# Nanobody design against an SCP2 sterol-binding domain-containing protein

The target is an SCP2 sterol-binding domain-containing protein from Candidatus Methanoliparales.

Target sequence: MAEAKDLIEKLVEEGNKVDAAKAALKGFAGKVIGFELEGEDPKTMGIKVADDGSGTFVEGDIGATVFTIVADGEYWVKVMKGEEDVMKGFMSKKYSIKGNMMQATKLQSLFKIIKL

Starting nanobody, numbered sequentially along the chain: QVQLQESGGGLVQAGGSLRLSCAASGSIFSNSLMGWYRQAPGKQRELLASIFLDTYTYYADSVKDRFTISRDNAKNTVYLQINSLKPEDTAVYYCNSALGGEGESMTDYWGQGTQVTVSS

Computed backbone of the complex, before any changes:
């Protein structure tokens, strides 16, 4: 299934058009936000964040990340579409995070700004 | 390493209340996802409540009106206030810490558990 991958790509495309979204990501400048999504091929992908907060979609060997979302791909589609609350999912362990869990809360802001 | 010690369990009459405590040791307590679970005989362990930072809480639907999770960062302690107890709440209650750091997967740490027994 490539649906979650397509939504992450779309999130990057739409976020690059919106100053508020780039501002939300500027704290990650020079870093990668990672995703490990079961059911996707490749399952590893990410958002490489530029100095201005714009992103580039990357997949495969993405290198070191600030944090990596580890989730079932079908579940993550629901999160990306707003059908599951990203914070409630984390708190109830519907998915897990590798790396800096505090920094991962910044994704909540991005999902509030960009609706897919 | 994180070590967790639960306390506050015991025998209580239906309708009563208990305050469970979970004392944590180790670094980075305030950055952990802390949770309370329970396991009744013959049942799987179930998540009841969790707390992350000072801002985020979660409650399972079955307990959200009766249980309250809180924490005291100065004491490295998480609490579960359990009110309006029913015989069905009889279980071993476990504290959990899920901790990740830079470059590390989230790791679950568990306490030994504290028994709560609710008599009718």
């Amino acid at each position: 299934m490539a649906e979650a991958k397509d939504l992450i790509e779309k999130l990057v495309e739409e976020g690059n058009k919106v100053d508020a979204a780039k501002a939300a990501l500027k704290g990650f400048a020079g870093k990668v936000i990672g995703f490990e999504l079961e059911g996707e091929d490749p399952k590893t992908m990410g958002i490489k964040v530029a100095d201005d907060g714009s992103g580039t979609f990357v997949e495969g060997d993405i290198g070191a990340t600030v944090f990596t979302i580890v989730a079932d791909g079908e579940y993550w589609v629901k999160v990306m579409k707003g059908e599951e609350d990203v914070m409630k999912g984390f708190m109830s362990k519907k998915y897990s995070i590798k790396g800096n869990m505090m920094q991962a809360t910044k994704l909540q802001s991005l999902f509030k700004i960009i609706k897919l | 390493q994180v070590q967790l010690q639960e306390s506050g369990g015991g025998l209580v009459q239906a309708g009563g209340s208990l305050r469970l405590s979970c004392a944590a040791s180790g670094s980075i307590f305030s950055n952990s996802l802390m949770g309370w679970y329970r396991q009744a005989p013959g049942k799987q362990r179930e998540l009841l409540a969790s707390i992350f930072l000072d801002t985020y809480t979660y409650y399972a639907d079955s307990v959200k009106d009766r249980f309250t999770i809180s924490r005291d960062n100065a004491k490295n302690t998480v609490y579960l206030q359990i009110n309006s107890l029913k015989p069905e709440d009889t279980a071993v209650y476990y504290c959990n810490s899920a901790l990740g750091g830079e470059g590390e997967s989230m790791t679950d740490y568990w306490g030994q558990g504290t028994q709560v027994t609710v008599s009718s």

None of these binders has been made or tested, so all structures and binding effects are computed predictions.

## CDR2 and its neighbors along the target's helices

In the binder's CDR2, Ser50 hydrogen-bonds to the backbone of target Met91. Is S50D harmful or helpful? Neither, according to the prediction, so the starting design remains the baseline. Asp50 rests against target Met91 without the hydrogen bond, which suggests that this bond is dispensable.

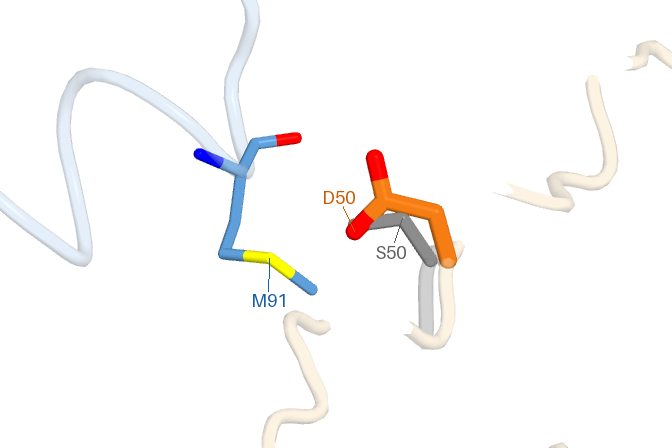
S50D beside target Met91, with the old side chain in gray, the new one in orange and the target in blue. Throughout, dashed lines are the polar contacts of just the one model drawn; the text counts only contacts that most of the models share.

Asn31, in CDR1, only grazes target Met101 and Met102. True or false: with N31S, the binder no longer binds as well as the baseline. False; it is predicted to bind about as well, and Asn31 stays. Serine makes the same glancing contact, probably too slight to matter.

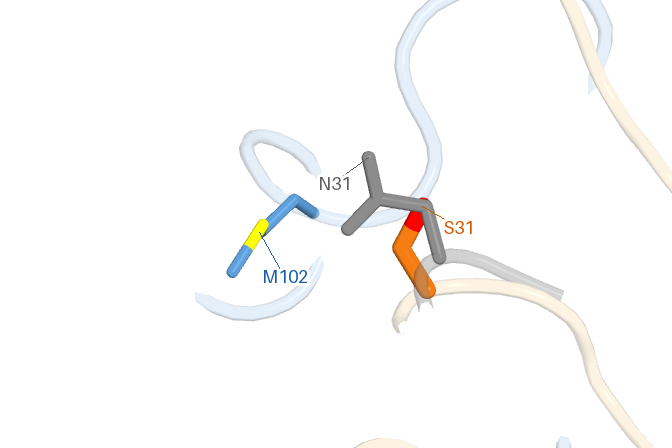
N31S near target Met102.

Phe52 in CDR2 nestles against target Phe90, Met91 and Met101, while Gly100 in CDR3 brushes target Gly99 and Met101. Is the variant with F52T and G100N an upgrade or a downgrade? A large downgrade in predicted binding, and both mutations are dropped. The variant cannot be placed reliably on the target, so its contacts are unknown. Losing the aromatic ring is a plausible cause, but the two effects cannot be separated.

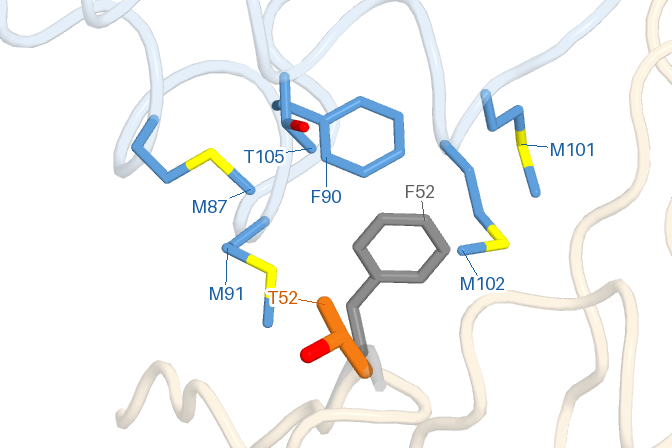
F52T laid onto the baseline's pose, with target Met87, Phe90, Met91, Met101, Met102 and Thr105.

Next door in CDR2, Leu53 leans on target Met102. Does L53I compromise recognition? No, modelled recognition is essentially unaffected, and the baseline stands. Isoleucine keeps the contact, as seems reasonable for a hydrophobic residue of the same size. Elsewhere, binder Phe52 picks up target Thr105, while binder Ser105 loses target Lys98.

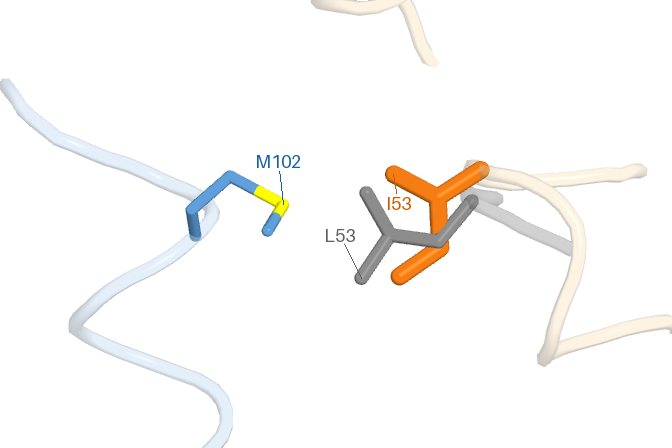
L53I beside target Met102.

F52V acts alone on the binder ring that meets target Phe90, Met91 and Met101. What's the binding verdict? Unfavorable: predicted binding is far weaker, and Phe52 stays. Valine holds on to target Met91 only. It is hydrophobic, but apparently too short to span this nonpolar patch.

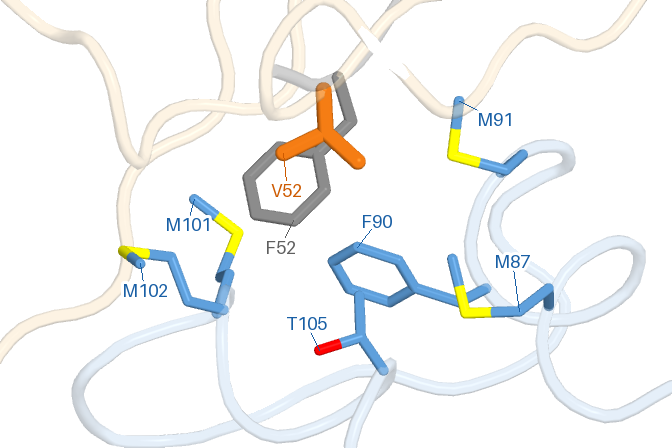
F52V among target Met87, Phe90, Met91, Met101, Met102 and Thr105.

F52G takes the same side chain away from that patch altogether. Is it harmful or helpful? Very harmful to predicted binding, so it is discarded. Gly52 merely skims target Met87, and the pose shifts. Binder Leu33 and Ser50 settle against target Met87 and Met91 respectively, and binder Tyr56 hydrogen-bonds to target Asp85. Meanwhile binder Leu33 and Tyr37 lose target Lys93, and binder Leu47 loses target Ser92. The ring seems to help set how the whole nanobody sits.

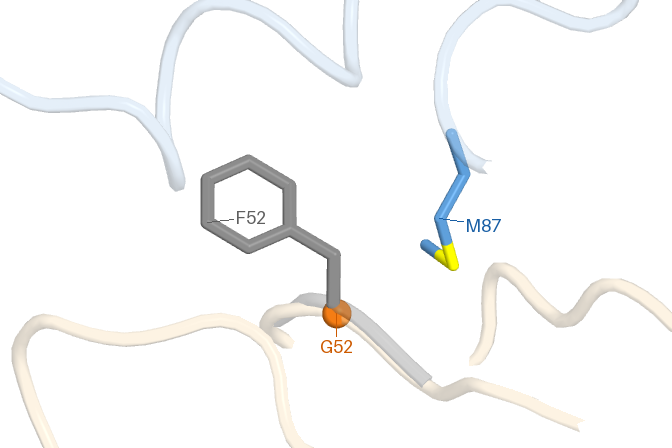
F52G near target Met87, with the old binder laid onto the new pose.

## CDR3 at the target's strand

Ser105 in CDR3 lies against Lys98, on a strand of the target. True or false: S105P weakens binding. False; predicted binding improves, and this variant becomes the baseline. Pro105 touches the same lysine, so the contacts alone do not explain the gain. Proline restricts the backbone and may hold the loop in a shape that suits the strand.

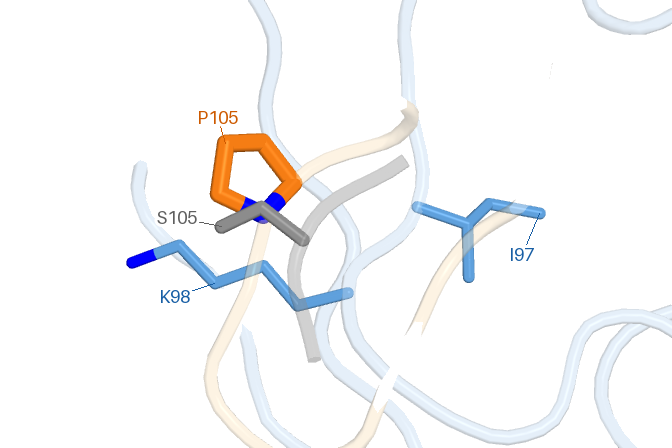
S105P with target Ile97 and Lys98.

## In and around the methionine-rich patch

In the new baseline, binder Phe52 contacts target Phe90, Met91, Met101, Met102 and Thr105. Is F52Y an upgrade or a downgrade? Neither; it is a sideways move in predicted binding, and Phe52 is retained. Tyrosine preserves those contacts and adds a hydrogen bond to the backbone of target Met102. Given the valine and glycine results, the ring is probably what counts, with the hydroxyl adding little.

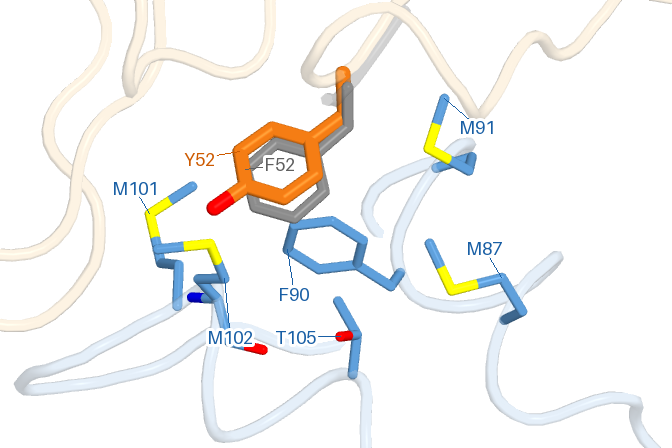
F52Y among target Met87, Phe90, Met91, Met101, Met102 and Thr105.

Binder Asn31 still sits at the fringe of target Met101 and Met102. Does N31T compromise recognition? No, computed recognition is about the same, and the baseline is unchanged. Threonine stays as peripheral as serine does, suggesting that small polar residues are interchangeable here.

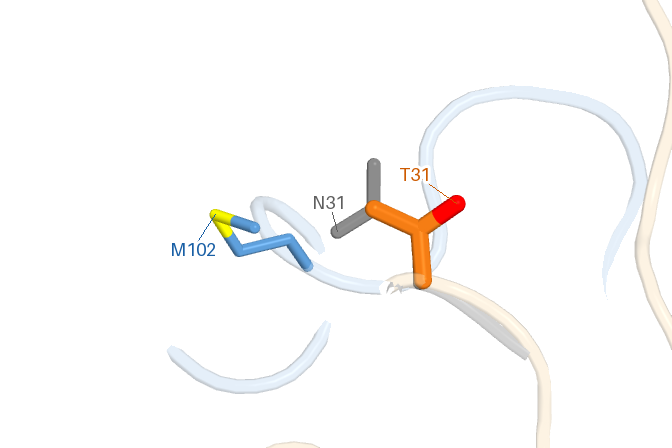
N31T near target Met102.

Ile51 in CDR2 makes only faint contact with target Met91. What's the verdict on I51A? Indifferent: no real change in predicted binding, and it is not adopted. Alanine keeps the faint contact. Although it neighbors binder Phe52, this side chain appears to contribute little to the interface.

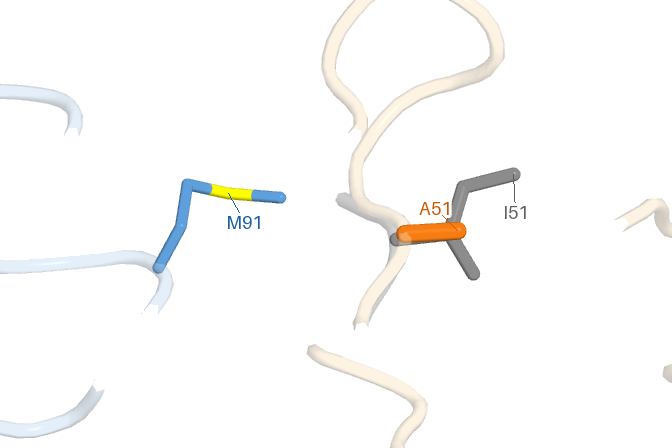
I51A near target Met91.

Tyr58 in CDR2 lies along a target helix, covering its Lys88, Met91 and Ser92. Is Y58I harmful or helpful? Neither, as modelled, so Tyr58 remains. Isoleucine gives up target Lys88 but still meets target Met91 and Ser92, so a nonaromatic hydrophobic side chain seems sufficient here.

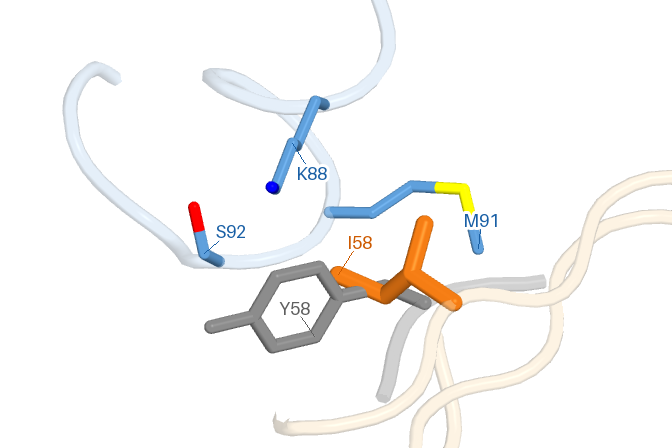
Y58I with target Lys88, Met91 and Ser92.

Leu33 in CDR1 fits against target Met91 and Lys93, whereas Glu102 in CDR3 has no consistent partner. True or false: with L33I and E102D, the binder falls short of the baseline. True, it is predicted to bind far less well, and neither mutation is kept.

In a shifted pose, Ile33 meets target Met87, Phe90, Met91 and Met101, and Asp102 hydrogen-bonds to the backbone of target Gly99. Binder Tyr58 gains target Asp85 and Met87, and binder Ser50 trades its hydrogen bond to target Met91 for simple contact. In the framework, Tyr37 loses its bond to target Lys93 and Leu47 leaves target Ser92. The new contacts apparently cannot make up for the original seating, though neither mutation can be blamed individually.

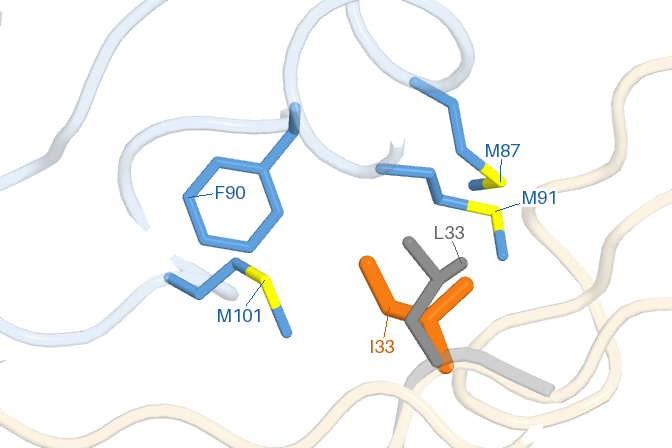
L33I with target Met87, Phe90, Met91 and Met101, the old binder laid onto the new pose.

L33F, on its own, replaces the leucine beside target Met91 and Lys93 with an aromatic residue. Is this an upgrade or a downgrade? A large downgrade in expected binding, so Leu33 stays. Phe33 keeps both partners and also reaches target Phe90, so the contacts do not account for the loss. The ring may be too bulky to fit comfortably.

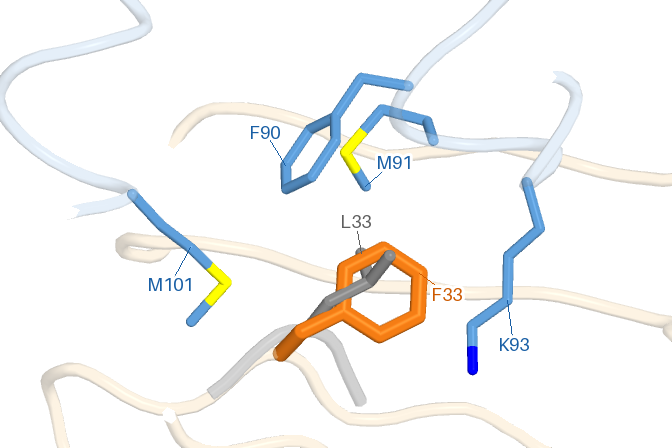
L33F with target Phe90, Met91, Lys93 and Met101.

Ser32 in CDR1 lightly touches target Met101, and Leu53 in CDR2 rests on target Met102. Do S32A and L53G together compromise recognition? No, predicted recognition holds steady, and the baseline stands. Ala32 keeps its light touch, while Gly53 hardly reaches target Met102. The leucine's contact looks expendable, unless the alanine compensates for it.

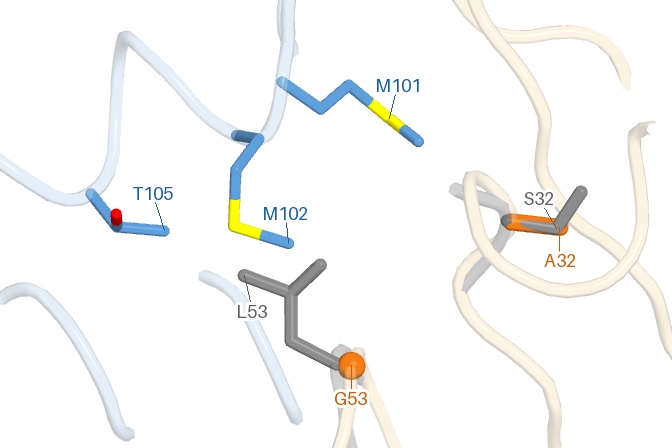
L53G and S32A with target Met101, Met102 and Thr105.

## The target's loops and the edges of the site

In CDR3, Gly101 forms a backbone-to-backbone hydrogen bond with target Gly99, and Asp108 forms a salt bridge with target Lys93. What's the verdict on G101I with D108Y? Unfavorable: weaker predicted binding, and the pair is set aside. Ile101 keeps the backbone bond, but Tyr108 finds no lasting partner. Binder Asn31 gains target Met102, while binder Pro105 and Met106 lose target Lys98 and Phe90 respectively. The missing charge pair is a likely contributor, although no variant isolates it.

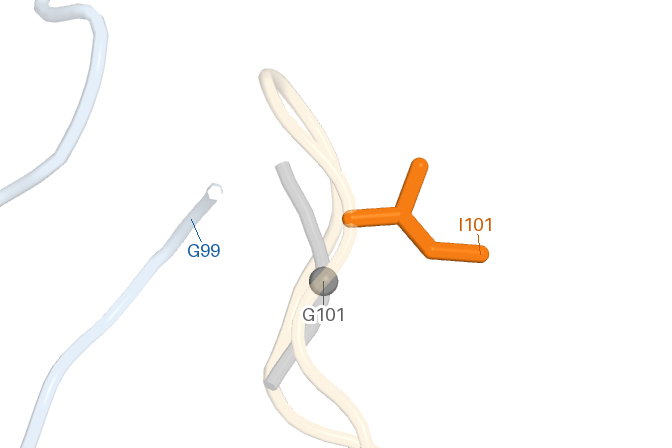
G101I beside target Gly99.

N31E puts a negative charge at the CDR1 position skirting target Met101 and Met102, and G101T adds a side chain where CDR3 bonds to target Gly99. Is the combination harmful or helpful? Helpful, the prediction says, and both mutations join the baseline. Glu31 only grazes target Met101, and Thr101 retains the backbone bond, so no new contact explains the gain. Threonine might steady the loop, or glutamate might complement this lysine-bearing face of the target, but the credit belongs to the pair.

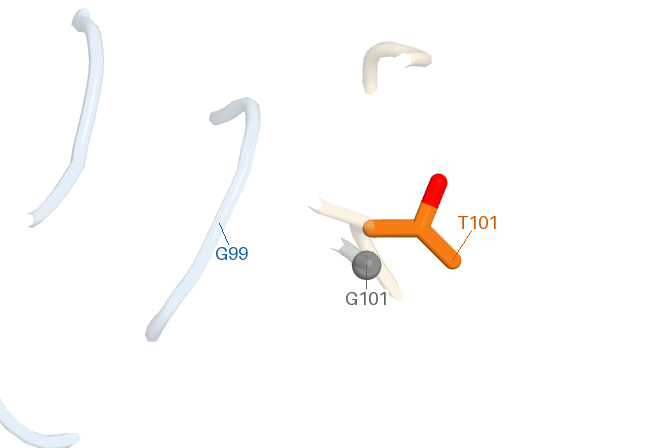
G101T beside target Gly99.

Tyr56 in CDR2 presses against target Met87 and Met91. True or false: with Y56G, the binder no longer matches the baseline. True, modelled binding is weaker, and Tyr56 is kept. Glycine leaves just a trace of contact with target Met91. Aromatic rings pair well with methionine, and removing this one probably uncovers useful nonpolar surface.

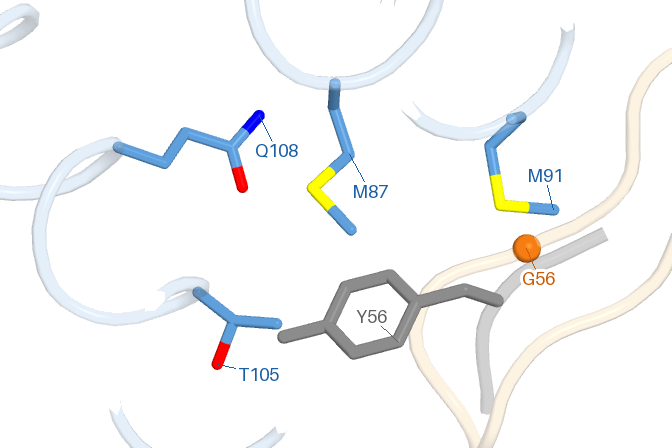
Y56G with target Met87, Met91, Thr105 and Gln108.

Gly103 in CDR3 is only just in contact with target Lys98. Is G103D an upgrade or a downgrade? An upgrade in predicted binding, and it is carried forward. Asp103 remains at the margin of that lysine, with no salt bridge, so direct contacts leave the gain unexplained. Longer-range charge attraction or a less flexible loop could be responsible.

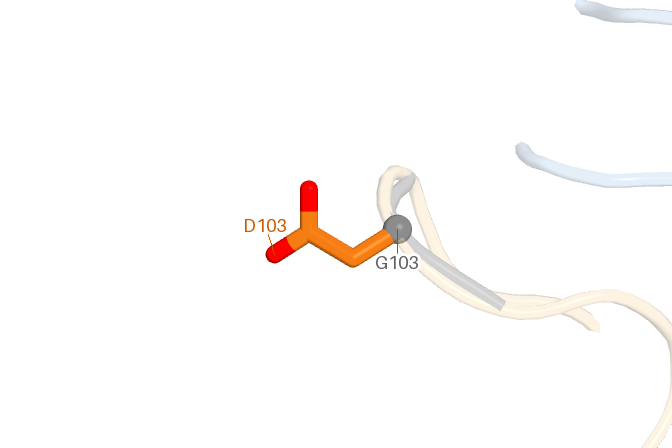
G103D, with no target residue close enough to be drawn.

## The interface as a whole

The best design carries N31E, G101T, G103D and S105P, and is predicted to bind far better than the starting nanobody.

Final sequence: QVQLQESGGGLVQAGGSLRLSCAASGSIFSESLMGWYRQAPGKQRELLASIFLDTYTYYADSVKDRFTISRDNAKNTVYLQINSLKPEDTAVYYCNSALGTEDEPMTDYWGQGTQVTVSS

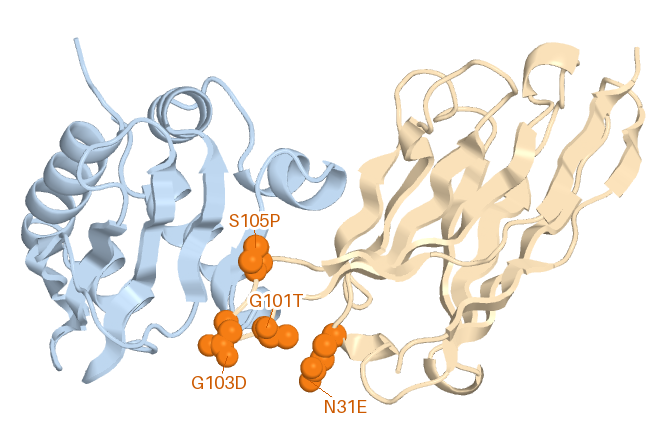
The final complex, with the target in pale blue, the binder in pale orange and the side chains that differ from the start as orange spheres.

The predictions favor aromatic cover for the target's methionine-rich helices. Binder position 52 does best with phenylalanine or tyrosine, spanning target Phe90, Met91, Met101, Met102 and Thr105. Binder Tyr56 is also worth keeping: in the final design it meets target Met87, Met91 and Thr105 and hydrogen-bonds to target Gln108. At binder position 33, leucine is the preferred fit.

Target Lys93 has polar partners, with hydrogen bonds from binder Tyr37 and Asn96 and a salt bridge from binder Asp108. Along the target's strand, binder Met106 contacts target Ser96 and Ile97 and bonds to them through its backbone. None of these binder residues is mutated alone, so their importance is inferred. Nearby in CDR3, the predictions favor Pro105 and Asp103, as well as Thr101 when paired with Glu31 in CDR1, perhaps through loop shape and negative charge.

Binder positions 32, 50, 51, 53 and 58 tolerate the substitutions tried, without a predicted gain. The changes to avoid are a small residue at binder position 52, phenylalanine at 33, glycine at 56, and combinations that strip target Lys93 of a polar partner.